The target was a BolA family transcriptional regulator from a Deltaproteobacteria bacterium.

Target sequence: MITPEEIKETLAKVLPASLIETQDLTGGGDHWQVIIVSPAFEGRGLLEQQRMVNDALKEAMNSERIHALTMKLYTPAQWEKLGS

Starting antibody Fv, with each chain numbered sequentially: VH: EVQLVESGGGLVQPGGSLRLSCAASGFTHSNLNIHWVRQAPGKGLEWVAYIYSEEKSTYYADSVKGRFTISADTSKNTAYLQMNSLRAEDTAVYYCARGHGLVSEFIRSFLYFFYWGQGTLVTVSS VL: DIQMTQSPSSLSASVGDRVTITCRASQSISNNVAWYQQKPGKAPKLLIYSADFRRSGVPSRFSGSRSGTDFTLTISSLQPEDFATYYCQQTYSYPLTFGQGTKVEIK

All structures and effects on binding described here came from computational models of the complex, and none was measured.

Heavy-chain I107T, in CDR-H3, left predicted affinity essentially unchanged. I107 had packed against target E21 and W79, while the smaller, more polar threonine reached only E21. Elsewhere, heavy-chain F106 picked up target Q23 and light-chain S56 lost target A77. The contact between I107 and W79 appeared dispensable, and the starting design remained the running best.

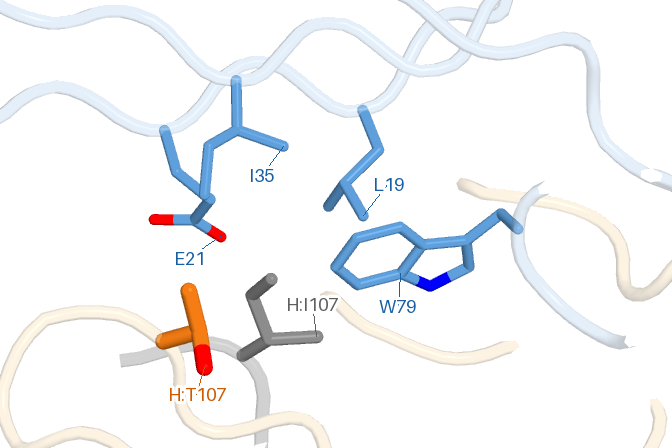
Heavy-chain I107T, with the old side chain in gray, the new one in orange and target L19, E21, I35 and W79 in blue. The close-ups each come from a single predicted structure, whose polar contacts are dashed; only those that persist from model to model count as bonds in the text.

Heavy-chain G101S, also in CDR-H3, was predicted to impair binding. G101 had made a backbone-to-backbone hydrogen bond with target G83, at the end of the last helix, and with serine the complex could not be modelled reliably. Glycine permits close approaches and backbone angles that other residues disfavor, and this bond may have depended on that freedom. The edit was dropped.

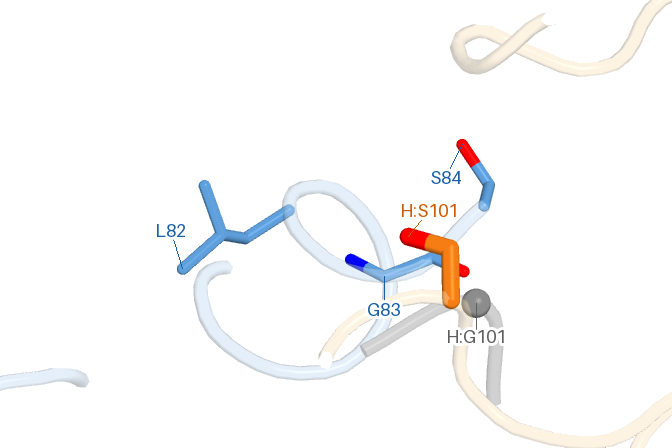
Heavy-chain G101S beside target L82, G83 and S84.

With heavy-chain T28S, in CDR-H1, the variant ranked level with the running best. Threonine and serine both formed a backbone-to-backbone hydrogen bond and a further hydrogen bond with target S84. Serine keeps the hydroxyl and lacks only a methyl group, which seemed to contribute little. T28 stayed.

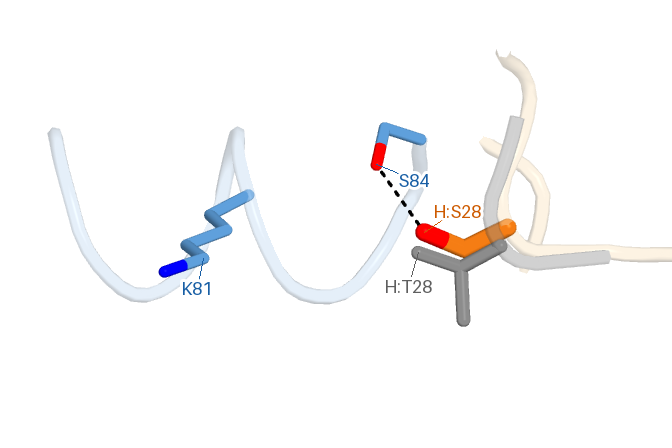
Heavy-chain T28S near target K81 and S84.

Heavy-chain G101H came out behind in the prediction. The model gave no trustworthy arrangement of the complex in which to look for the backbone bond to target G83. Since both a small serine and a bulky histidine had fared poorly, the likely difficulty was having any side chain here, and glycine was retained.

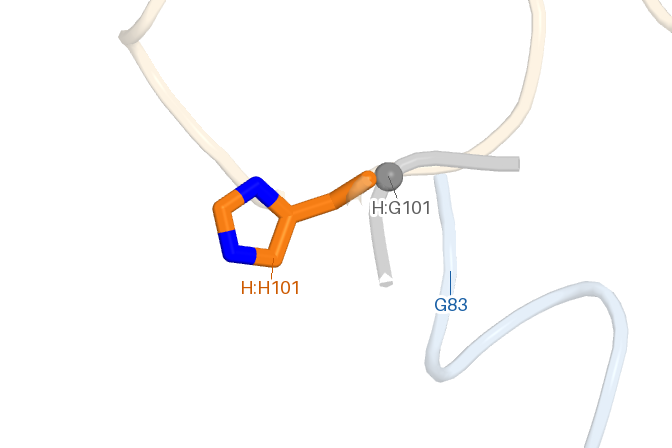
Heavy-chain G101H beside target G83.

Heavy-chain I107V made no appreciable difference to predicted binding. Valine packed against target L19, in place of the isoleucine's contacts with E21 and W79. Together with the threonine result, this suggested that the position tolerated smaller branched side chains without benefiting from them. The running best kept I107.

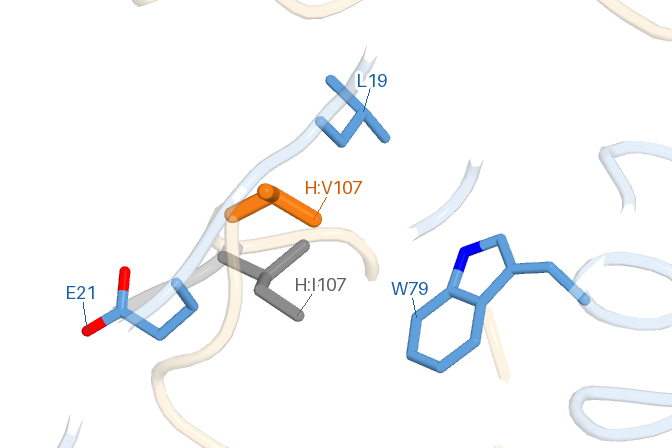
Heavy-chain I107V with target L19, E21 and W79.

Predicted affinity decreased with heavy-chain R98L, at the base of CDR-H3. R98 had donated a hydrogen bond to the backbone of target G83, and the leucine variant had no dependable binding geometry. The C-terminal end of a helix exposes carbonyl oxygens that suit a positively charged donor, a role that a leucine side chain cannot fill. The edit was not kept.

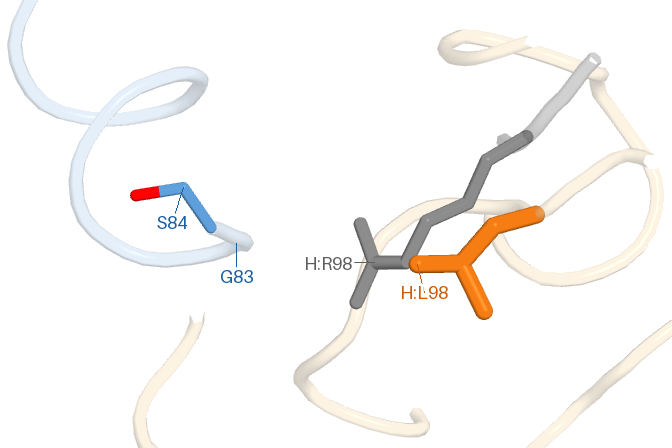
Heavy-chain R98L near target G83 and S84.

Light-chain S56A, in CDR-L2, ranked about the same as the running best. S56 had lain against target P76 and A77 and used its backbone to hydrogen-bond with E80, whereas alanine kept only the P76 contact. The lost interactions apparently counted for little, and the starting design stayed in place.

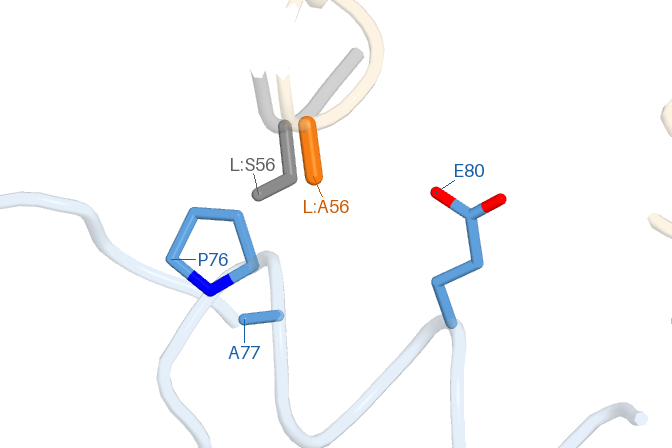
Light-chain S56A with target P76, A77 and E80.

Heavy-chain F114Y, in CDR-H3, was predicted to improve binding. Both rings packed against target E80, so the contacts did not explain the gain. The added hydroxyl may have made the ring a better neighbor for a charged surface residue, although no new hydrogen bond from it was seen. This variant became the running best.

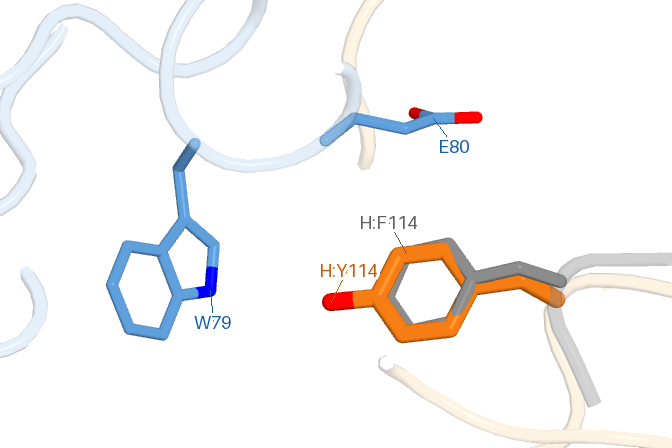
Heavy-chain F114Y beside target W79 and E80.

Heavy-chain G99Y, in CDR-H3, was expected to reduce affinity sharply. G99 had only grazed target G83, yet with tyrosine the prediction could not place the antibody with any certainty. The position lies between heavy-chain R98 and H100, both hydrogen-bonded to the backbone of G83, so a large ring may have distorted the loop that presented them. The edit was discarded.

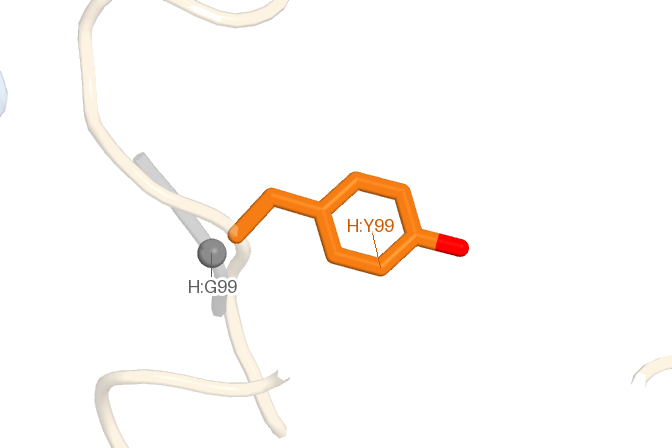
Heavy-chain G99Y laid onto the earlier design's pose, with no target residue close enough to be drawn.

The variant carrying heavy-chain L102S, in CDR-H3, ranked worse. Leucine had rested on target W79 and L82, while serine touched only L82. Heavy-chain H100 also lost a hydrogen bond to W79, heavy-chain I107 lost its packing on that residue, and heavy-chain H29 no longer packed on target G83. New contacts from H100 to L82, and from heavy-chain Y115 to target G83 and S84, did not compensate. A small polar side chain probably covered this hydrophobic patch poorly, and L102 was retained.

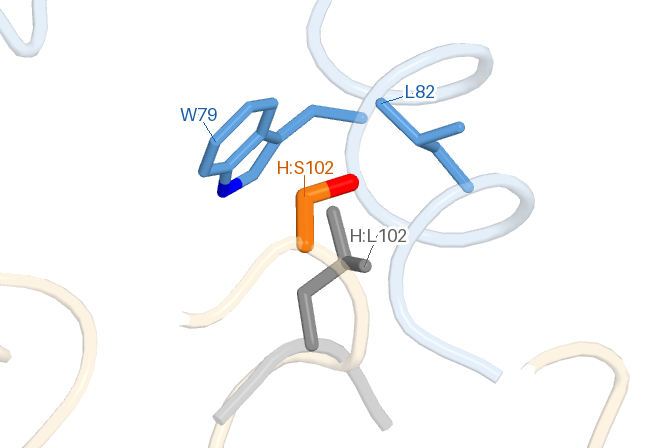
Heavy-chain L102S with target W79 and L82.

Light-chain D52S, in CDR-L2, lowered predicted affinity. The aspartate had only brushed target A17, and serine made no consistent contact. The hydrogen bond from heavy-chain H100 to target W79 disappeared again, hinting at an indirect effect on how the Fv sat, though the local contacts offered little explanation. D52 stayed.

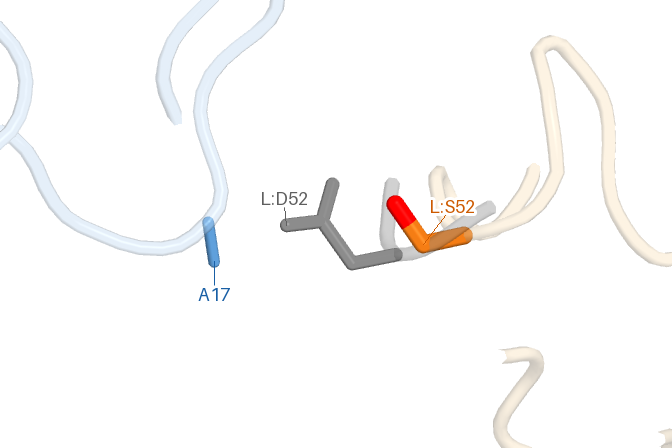
Light-chain D52S near target A17.

Heavy-chain F106W, in CDR-H3, came out ahead in the prediction. In the running best, F106 had packed only on target Q23. Tryptophan spread across the strand residues E21, T22, Q23, Q33 and I35 and formed a hydrogen bond with Q23. Its broad indole ring, which carries an NH donor, plausibly suited a sheet surface that mixes polar and hydrophobic groups. The edit joined heavy-chain F114Y in the running best.

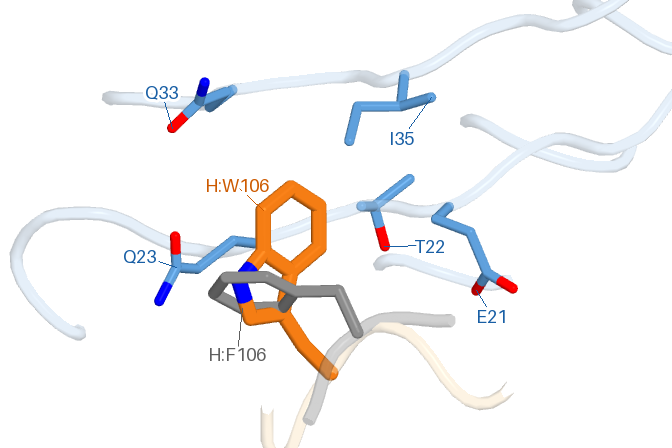
Heavy-chain F106W against target E21, T22, Q23, Q33 and I35.

Predicted affinity increased with light-chain S56N. By this stage S56 touched only target P76, whereas asparagine packed against P76, A77 and E80. Neighboring light-chain R55 also gained a contact with E80. As alanine had changed little, the benefit probably came from a longer polar side chain reaching more of the exposed helix. The edit was carried forward.

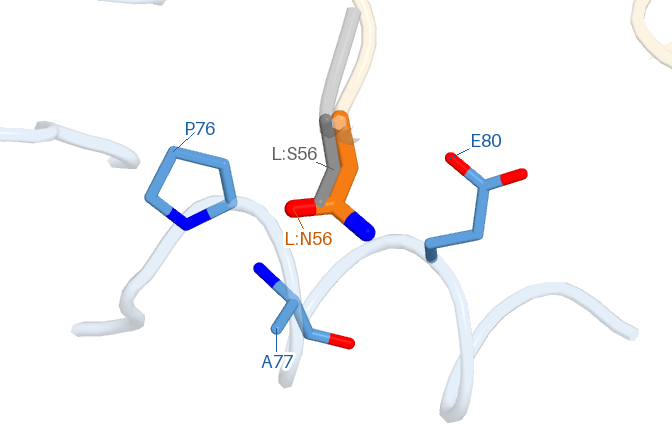
Light-chain S56N against target P76, A77 and E80.

Light-chain N32Y, in CDR-L1, was predicted to impair binding. Asparagine had made no persistent contact with the target, and tyrosine only skimmed target K8. The extra bulk added no substantial packing, but the contacts did not show why the variant fell behind. It was set aside.

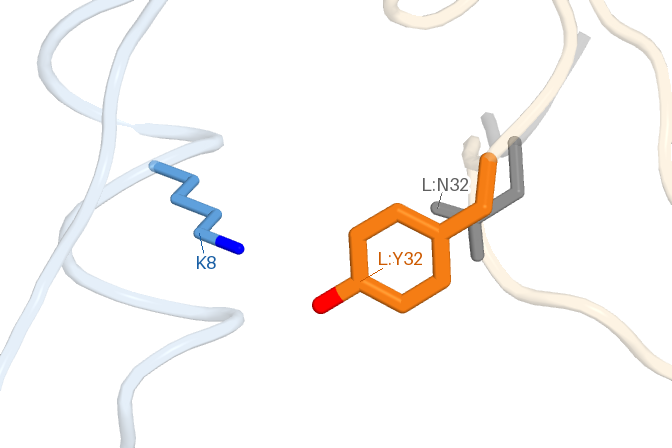
Light-chain N32Y near target K8.

Heavy-chain R108Y, in CDR-H3, ranked far worse than the running best. Arginine had made marginal contact with target E21, and tyrosine had no lasting contact with the target. Heavy-chain I107 lost its packing on target W79, and light-chain R55 lost its packing on target E80. The positive charge may have complemented the acidic E21, or the arginine may have supported the loop's shape, but neither explanation was established. R108 was retained.

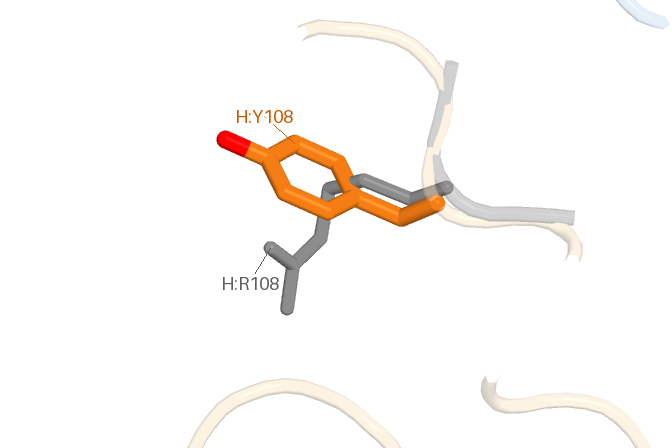
Heavy-chain R108Y, with no target residue close enough to be drawn.

The overall best design combined heavy-chain F106W and F114Y with light-chain S56N. It ranked far better than the starting design, and its interface was predicted with moderate confidence.

Final sequences: VH: EVQLVESGGGLVQPGGSLRLSCAASGFTHSNLNIHWVRQAPGKGLEWVAYIYSEEKSTYYADSVKGRFTISADTSKNTAYLQMNSLRAEDTAVYYCARGHGLVSEWIRSFLYFYYWGQGTLVTVSS VL: DIQMTQSPSSLSASVGDRVTITCRASQSISNNVAWYQQKPGKAPKLLIYSADFRRNGVPSRFSGSRSGTDFTLTISSLQPEDFATYYCQQTYSYPLTFGQGTKVEIK

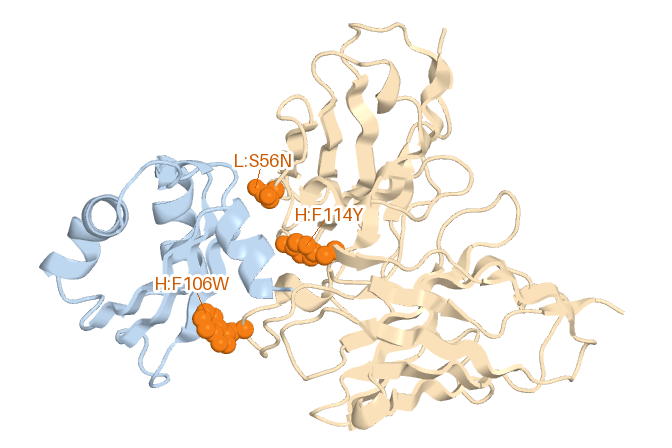
The whole final complex, with the target in pale blue, the binder in pale orange and the side chains that differ from the start as orange spheres.

The predictions favored a binder that gripped the end of the target's last helix and covered the adjoining sheet. Heavy-chain T28, H29, R98, H100 and G101 supplied hydrogen bonds to the target backbone from W79 to S84. This region favored arginine over leucine at heavy-chain 98, glycine at 99 and 101, and a hydrophobic leucine at 102 against target W79 and L82. On the sheet, tryptophan at heavy-chain 106 offered both broad packing and a hydrogen bond.

Around target P76, A77 and E80, the models preferred tyrosine at heavy-chain 114 and asparagine at light-chain 56. Light-chain R55 formed a salt bridge with E80, light-chain Y49 hydrogen-bonded to target W79, and light-chain F53 covered target S18, L19, V37 and P76, although those binder positions were never varied.

Heavy-chain 28 and 107 tolerated modestly smaller side chains. The predictions argued against adding side chains at the two CDR-H3 glycines, putting serine at heavy-chain 102, or replacing heavy-chain R108, light-chain D52 or light-chain N32 merely because they made little contact with the target.